# Nanobody design against ribosomal protein L7ae

The target is 50S ribosomal protein L7ae from a Nitrosopumilales archaeon.

Target sequence: MAKILEKAVKDGMKEGKCIMGTKQAITSVKNSKLIVLSNSIPQDALEKIRGAAKNGKVSTIDFNGSSVELGKLCGVQYRVSTLSLSSMNESDLKSILKESKREVE

Starting nanobody, numbered sequentially along the chain: QVQLVESGGGLVQAGGSLRLSCAASGFTGPIVQMHWYRQAPGKEREWVAAIDIDEDSTHYADSVKGRFTISRDNAKNTVYLQMNSLKPEDTAVYYCNVWGYLGPDRLDSYWGQGTQVTVSS

Co-folded model of the target and the binder:
């Protein structure tokens, strides 16, 4: 469900387990459990982060919202195109991935 | 072991200034991203400011924009929040959350203990 993803992001922000930015997500891919992508991420950045995630065997999920909306979800007042969660509840991760259709395939 | 020590808080009159520090030790590589948060009594913690060191960018909550400046000292692994034109509503415990490397592939984050800022009218 979209609400499970939103809760996971909010919990991650409260625990300090989210790092923001496409460059930061790429460079920290080995520490990532899930990468969250806004729908407004530039195409070339999207290709880079998806490639890095595939090589690092890290799942990505498309957030149903712009970088402005993802920033608001994170509780910050700036755009967030890409968010990396370094830790999350395993059952939440499995639920999110079960709902995700395409990124793993 | 990573330790984050916030300091620089205190009691100040409205219109005054304070400079908060977040001194990090125990990281074996660079600090890459840091946030300041604050929590007033009876309220939820709120985000205040961010610095992304790799992107060399800073961001601020609307309530502090133009009054607060986040910065860092490259030599000291220390991040600062300069707070000018302070208002009573800035009264809170201020916390830093710092992302940094503990090894070539080991990026992690830590919270400081908080420092109290009290702004009297």
């Amino acid at each position: 469900m979209a609400k499970i993803l939103e809760k996971a992001v909010k919990d991650g922000m409260k625990e300090g387990k989210c790092i923001m930015g496409t460059k930061q997500a790429i460079t920290s891919v080995k520490n990532s459990k899930l990468i969250v992508l806004s729908n407004s991420i530039p195409q070339d950045a999207l290709e880079k982060i998806r490639g890095a995630a595939k090589n690092g065997k890290v799942s990505t999920i498309d957030f149903n919202g712009s970088s402005v909306e993802l920033g608001k979800l994170c509780g910050v007042q700036y755009r967030v195109s890409t968010l990396s969660l370094s830790s999350m509840n395993e059952s939440d991760l499995k639920s999110i991935l079960k709902e995700s259709k395409r990124e793993v395939e | 072991q990573v330790q984050l020590v916030e300091s620089g808080g205190g009691l100040v009159q409205a219109g005054g200034s304070l400079r908060l520090s977040c001194a990090a030790s125990g990281f074996t590589g660079p600090i890459v991203q840091m946030h300041w948060y604050r929590q007033a009594p009876g309220k939820e913690r709120e985000w205040v400011a961010a610095i992304d060191i790799d992107e060399d960018s800073t961001h601020y909550a609307d309530s502090v924009k133009g009054r607060f400046t986040i910065s860092r000292d490259n030599a000291k692994n220390t991040v600062y929040l300069q707070m000018n034109s302070l208002k009573p509503e800035d009264t809170a415990v201020y916390y830093c959350n710092v992302w940094g490397y503990l090894g070539p592939d080991r990026l992690d984050s830590y919270w400081g203990q908080g420092t109290q800022v009290t702004v009297s009218s």

All structures and binding effects described here are computed predictions rather than measurements.

Round 1. D105N, in CDR3, ranks about the same as the starting design and is not kept. The binder's Asp105 packs against the target's Lys30 and forms a salt bridge with it. Neutral asparagine gives up both contacts but retains the backbone hydrogen bond to the target's Asn31, so the charge pair appears to add little.

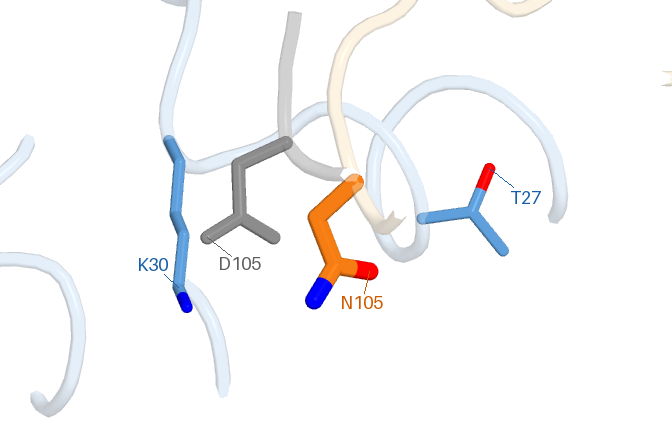
D105N near the target's Thr27 and Lys30, with the old side chain in gray, the new one in orange and target residues in blue. The close-ups each come from a single predicted structure, whose polar contacts are dashed; the text goes by what most predictions agree on, which may be fewer bonds.

Round 2. V32K/L107F ranks better and becomes the best design so far. In CDR1, Val32 only grazes the target's Ile19, whereas the backbone of Lys32 hydrogen-bonds to the target's Gln24. In CDR3, Leu107 rests on the target's Ser28, and the larger phenylalanine ring covers Ile19 and Asn31 as well. The binder's Asp108 also gains a salt bridge to the target's Lys17. Wider packing is a plausible benefit, but neither swap can be credited alone.

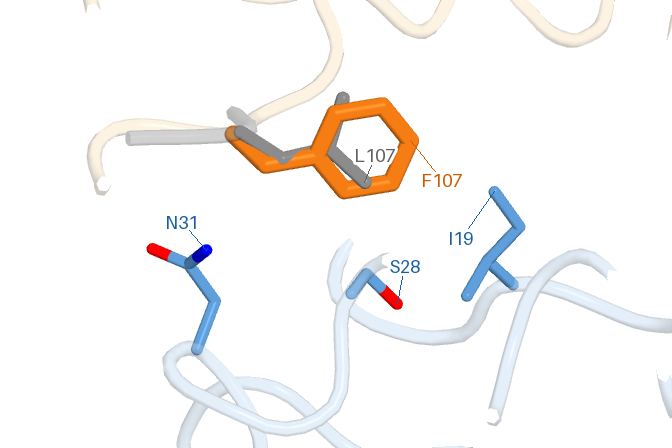
L107F with the target's Ile19, Ser28 and Asn31.

Round 3. With H59A in CDR2, the design ranks far worse, and the swap is dropped. Alanine still touches the target's Tyr78, as histidine does, but the binder's Ala50 loses that ring and its Asp62 loses a backbone hydrogen bond to the target's Gln77. New framework contacts with the target's Met13 and Lys14 do not compensate. The histidine ring may help seat the binder against the Tyr78 loop.

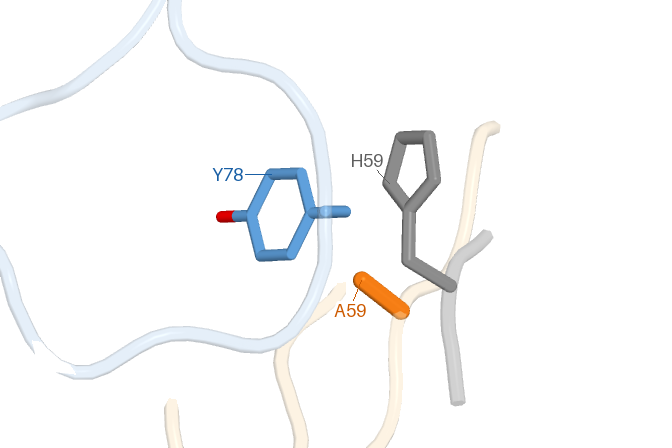
H59A beside the target's Tyr78.

Round 4. K32V/R106Y ranks far worse and is discarded. Restoring valine in CDR1 trades the backbone hydrogen bond to the target's Gln24 for packing. In CDR3, Tyr106 leans on the target's Asn31, which arginine only brushes, while the binder's Asp105 loses its hydrogen bond to Asn31 and Phe107 stops packing there. Either swap could be responsible.

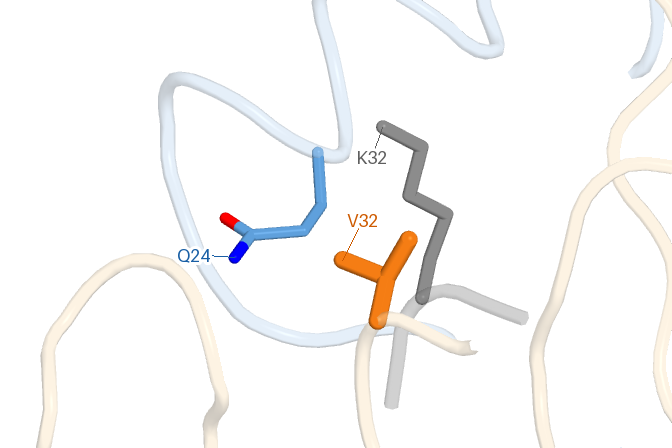
K32V beside the target's Gln24.

Round 5. The pair A50R/D108S ranks far worse and is not kept. No reliable bound structure emerges, so only the old contacts offer clues. Arginine may be too long for the space where Ala50, in CDR2, meets the target's Tyr78, and serine cannot replace the salt bridge from Asp108, in CDR3, to the target's Lys17.

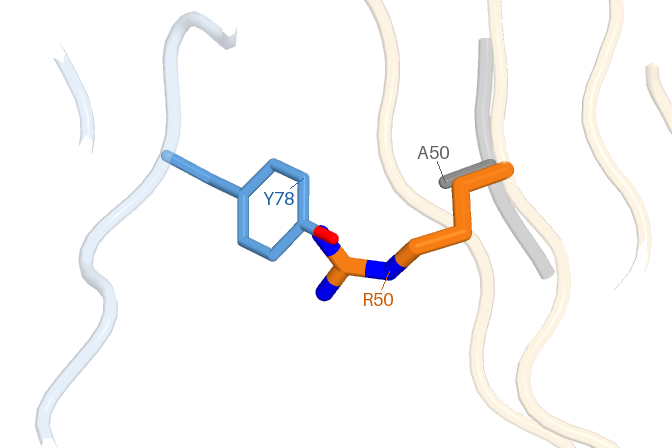
A50R overlaid on the earlier design's pose, with the target's Tyr78.

Round 6. D52L, in CDR2, ranks far better and is carried forward. Asp52 hydrogen-bonds to and packs on the target's Gln24, while leucine packs against the target's Met20 and Tyr78 instead. The binder's Gln33 moves its packing from Ile19 to Met20 and gains a hydrogen bond to the target's Cys18 backbone. The likely lesson is that methionine and an aromatic ring offer a nonpolar surface that suits leucine better than a carboxylate, even at the cost of a hydrogen bond.

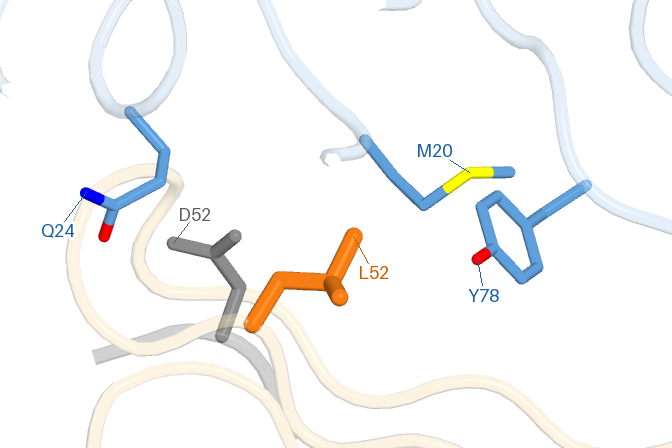
D52L with the target's Met20, Gln24 and Tyr78.

Round 7. K32I/F107L ranks far worse, so both swaps are dropped. Isoleucine in CDR1 packs on the target's Gln24, as lysine now does. Leucine in CDR3 keeps the target's Ile19 and Ser28 but misses Gln24 and Asn31, which phenylalanine reaches. The binder's Gln33 and His35 also lose hydrogen bonds. This fits a preference for the larger ring at 107, though position 32 again changes alongside it.

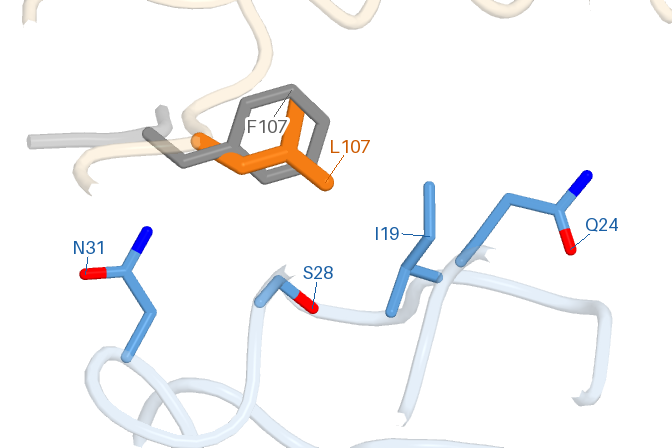
F107L with the target's Ile19, Gln24, Ser28 and Asn31.

Round 8. Shortening the CDR2 leucine with L52V ranks far worse, and Leu52 stays. Valine holds on to the target's Tyr78 but no longer reaches Met20, and the binder's Gln33 loses its Met20 packing and its hydrogen bond to Cys18. Being nonpolar is apparently not enough: the side chain seems to need the length to span both target residues.

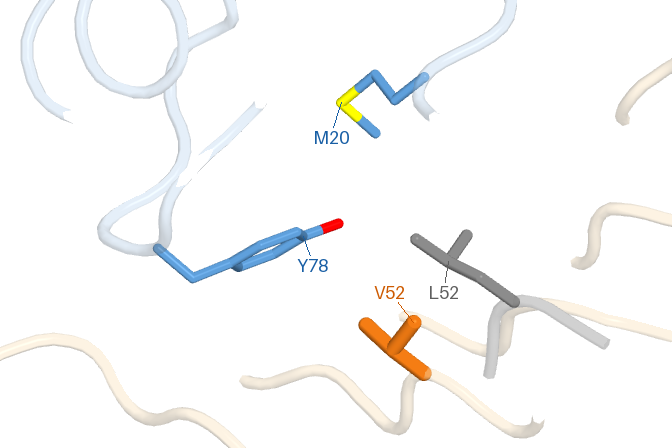
L52V with the target's Met20 and Tyr78.

Round 9. D54N/S57E, both in CDR2, ranks better and gives the new best design so far. Asp54 packs on the target's Lys23 and Gln24, while Asn54, whose amide can both donate and accept, hydrogen-bonds to Gln24 and keeps packing on it. The binder's Glu55 gains a hydrogen bond to the target's Thr22 backbone. Neither serine nor glutamate at 57 makes a steady contact. The visible changes therefore center on 54, but an indirect effect of Glu57 remains possible.

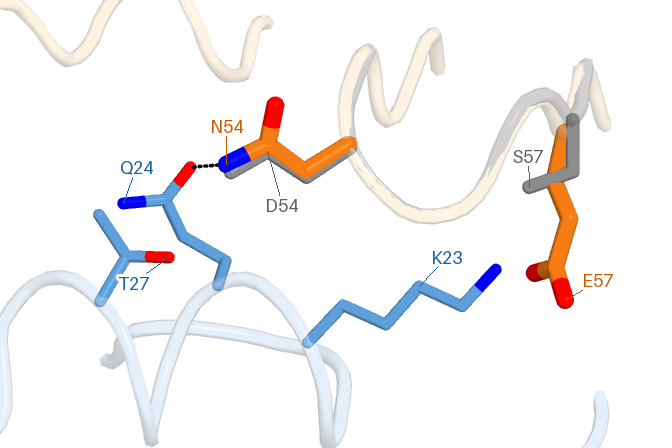
D54N/S57E near the target's Lys23, Gln24 and Thr27.

Round 10. E55G, also in CDR2, ranks far worse and is set aside. Glu55 packs on the target's Gly21 and Lys23 and hydrogen-bonds to the backbone of Thr22, Lys23 and Gln24. Glycine makes no lasting contact, and the binder's Asn54 and Trp99 lose hydrogen bonds too. The glutamate probably caps the start of a target helix, where exposed backbone NH groups welcome a negative charge.

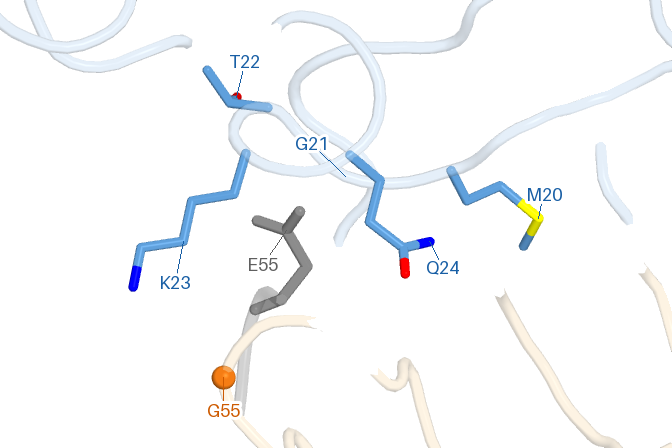
E55G with the target's Met20 through Gln24.

Round 11. The CDR3 pair W99Y/S109N ranks worse and is not adopted. Trp99 lies along the target's Lys17, Cys18 and Ile19 and hydrogen-bonds to the Gly16 and Cys18 backbone. Tyrosine keeps Ile19 but otherwise contacts Gln24 and Ser28. Asn109 replaces serine's hydrogen bonds to Gly16 and Lys17 with packing on Gly16 and a bond to the Cys18 backbone. The binder's Gln33 and Leu52 both lose the target's Met20, suggesting that the two swaps together loosen the fit along this strand.

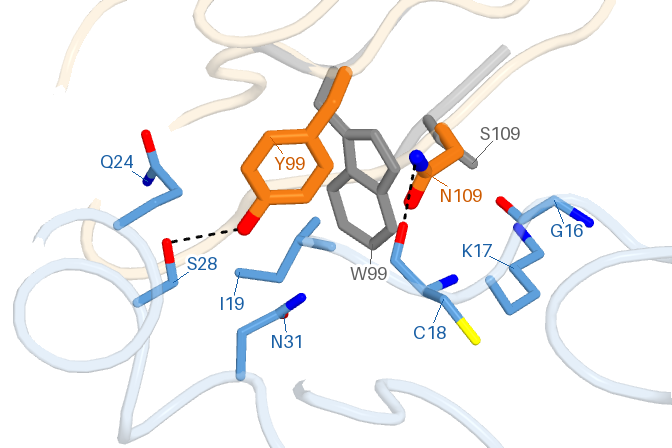
W99Y/S109N with the target's Gly16 through Ile19, Gln24, Ser28 and Asn31.

Round 12. Q33L/W99Q ranks worse and is dropped. In CDR1, leucine packs on the target's Met20 and Tyr78 but cannot make glutamine's hydrogen bonds to the Cys18 and Met20 backbone. Gln99 in CDR3 now bonds to those same residues, yet of tryptophan's packing it retains only Ile19. The binder shifts, with Leu52 leaving the target's Met20 and Asn54 leaving Gln24. Supplying the hydrogen bonds from another position does not seem to preserve the fit.

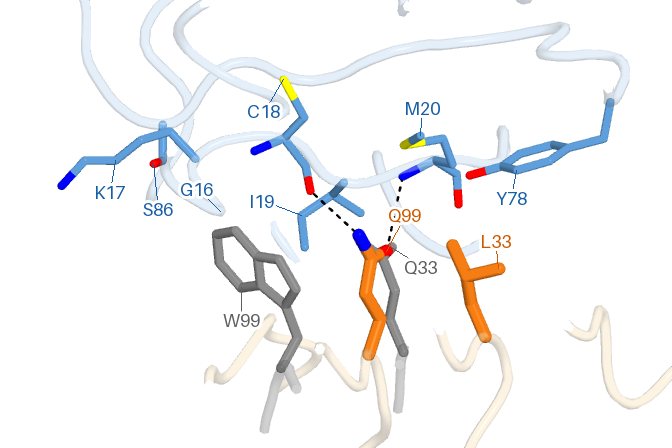
Q33L/W99Q with the target's Gly16 through Met20, Tyr78 and Ser86.

Round 13. With K32Y/E55N, the design ranks far worse, and neither swap is kept. The prediction settles on no dependable pose. Lys32 in CDR1 has only a marginal contact with the target's Gln24 at this stage, while Glu55 in CDR2 holds the start of that helix. A shorter, neutral asparagine may cap it poorly, in line with round 10, although the bulky tyrosine could also interfere.

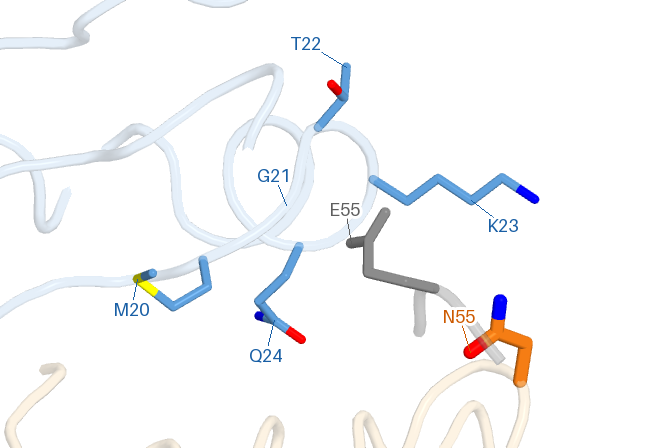
E55N overlaid on the earlier design's pose, with the target's Met20 through Gln24.

Round 14. N54H/S109K ranks far worse and is discarded. The placement of the binder is too uncertain to read new contacts. Histidine replaces the CDR2 amide that bonds to the target's Gln24, and lysine replaces the small CDR3 serine that bonds to Gly16 and Lys17. Crowding or repulsion from the target's Lys17 is plausible but unresolved.

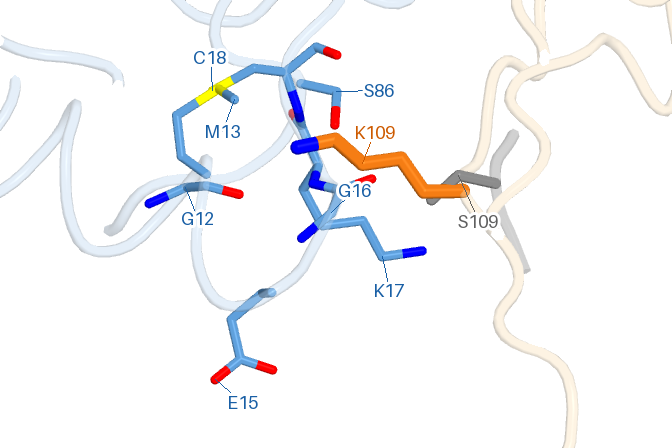
S109K overlaid on the earlier design's pose, with target residues including Gly16, Lys17 and Cys18.

Round 15. W99V, alone in CDR3, ranks far worse, so tryptophan is retained. Valine only skims the target's Gly16, Cys18 and Ile19, giving up tryptophan's packing and both hydrogen bonds to the target backbone. The binder's Gln33, Glu55 and Phe107 each lose a contact as well. This isolates position 99 and suggests that the broad, hydrogen-bonding indole helps hold the wider interface in place.

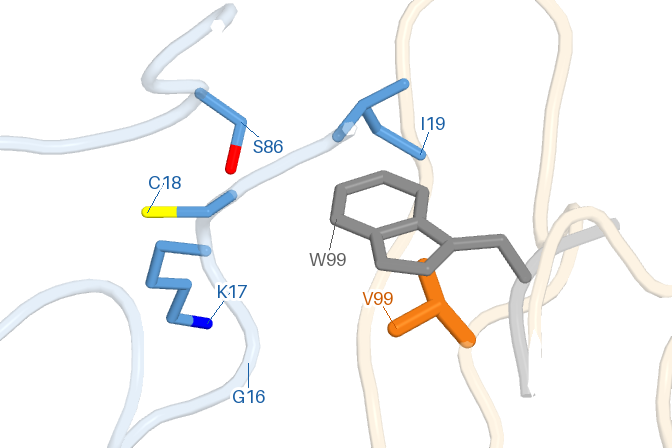
W99V with the target's Gly16 through Ile19 and Ser86.

Round 16. Y101W/R106Y, both in CDR3, leaves the ranking about level and is not carried forward. Tyr101 hydrogen-bonds to the target's Gln24, whereas tryptophan packs on Thr27 and Ser28, perhaps an even trade. Position 106 hardly meets the target's Asn31 with either side chain. Tolerance of R106Y here hints that K32V caused the drop in round 4, though the surrounding design differs.

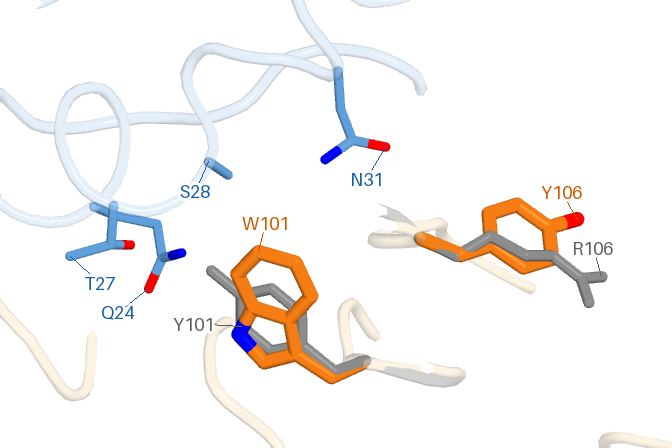
Y101W/R106Y with the target's Gln24, Thr27, Ser28 and Asn31.

Round 17. The single CDR3 swap S109I ranks far worse and is dropped. It yields no trustworthy model of the complex. Ser109 hydrogen-bonds to the target's Gly16 backbone and to Lys17, and isoleucine removes the hydroxyl while adding branched bulk. Together with the asparagine and lysine variants, this suggests that the site suits a small polar residue.

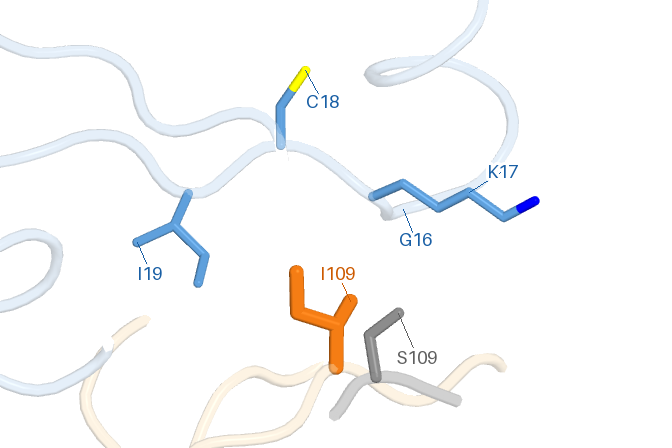
S109I with the target's Gly16 through Ile19.

Round 18. L52Y/W99E ranks far worse and is not kept. Again the binder finds no convincing position. Tyrosine in CDR2 may overfill the space by the target's Met20 and Tyr78, while glutamate in CDR3 lacks the ring that covers Lys17 through Ile19. The effects of the two cannot be separated.

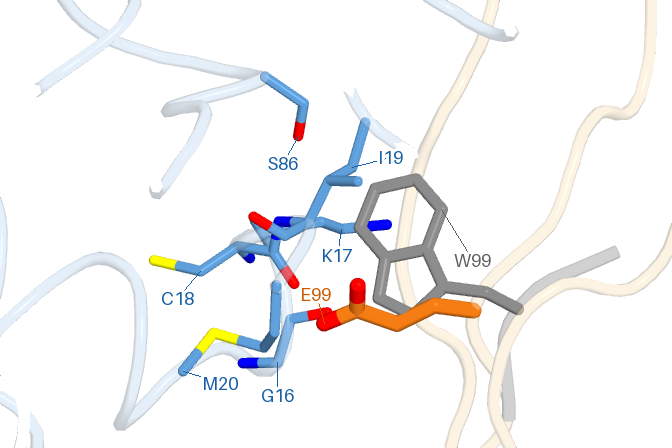
W99E overlaid on the earlier design's pose, with the target's Gly16 through Met20 and Ser86.

Round 19. H59V/R106N ranks worse and is set aside. Valine in CDR2 still packs on the target's Tyr78, and position 106 in CDR3 stays at the fringe of Asn31. As with H59A, the binder's Ala50 loses Tyr78, and here Gln33 and Phe107 also lose hydrogen bonds. Merely touching Tyr78 seems no substitute for histidine, though R106N may contribute.

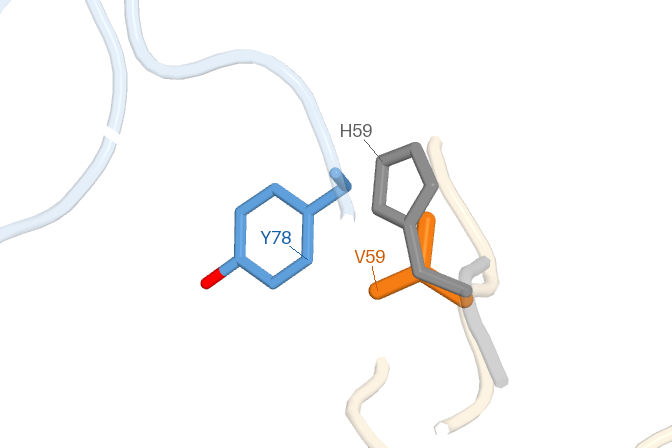
H59V beside the target's Tyr78.

The best design overall comes from round 9 and carries V32K/D52L/D54N/S57E/L107F. It ranks far better than the starting nanobody, and its interface is predicted with confidence.

Final sequence: QVQLVESGGGLVQAGGSLRLSCAASGFTGPIKQMHWYRQAPGKEREWVAAILINEDETHYADSVKGRFTISRDNAKNTVYLQMNSLKPEDTAVYYCNVWGYLGPDRFDSYWGQGTQVTVSS

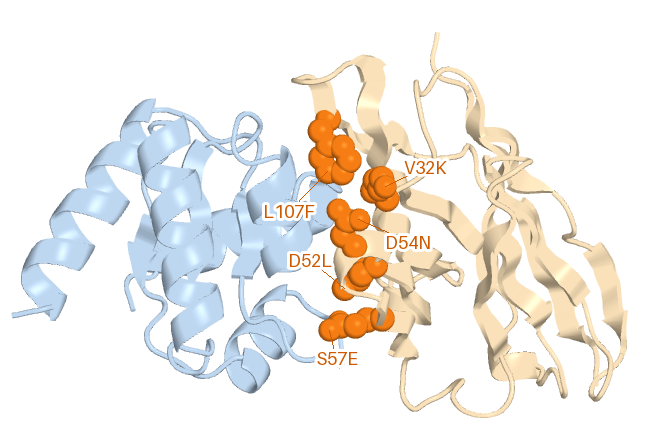
The final complex, with the target in pale blue, the binder in pale orange and side chains that differ from the start as orange spheres.

The predictions favor a binder that covers the target's Gly16 to Met20 stretch and hydrogen-bonds to its backbone, using a broad tryptophan at 99, a small serine at 109 and, less directly tested, glutamine at 33. At the target's Met20 and Tyr78, they favor a nonpolar side chain of leucine's reach at 52, with His59, Ala50 and the untested framework Trp47 also around Tyr78. The helix starting at the target's Thr22 suits a glutamate cap at 55, with Asn54 bonding to Gln24. Phe107 and Lys32 are worth keeping, although neither is tested alone.

The same predictions argue against shrinking the binder's positions 52, 55, 59 or 99, putting a carboxylate at 52, or adding bulk at 109. The charge at 105 appears dispensable, and positions 101 and 106 show some room for change.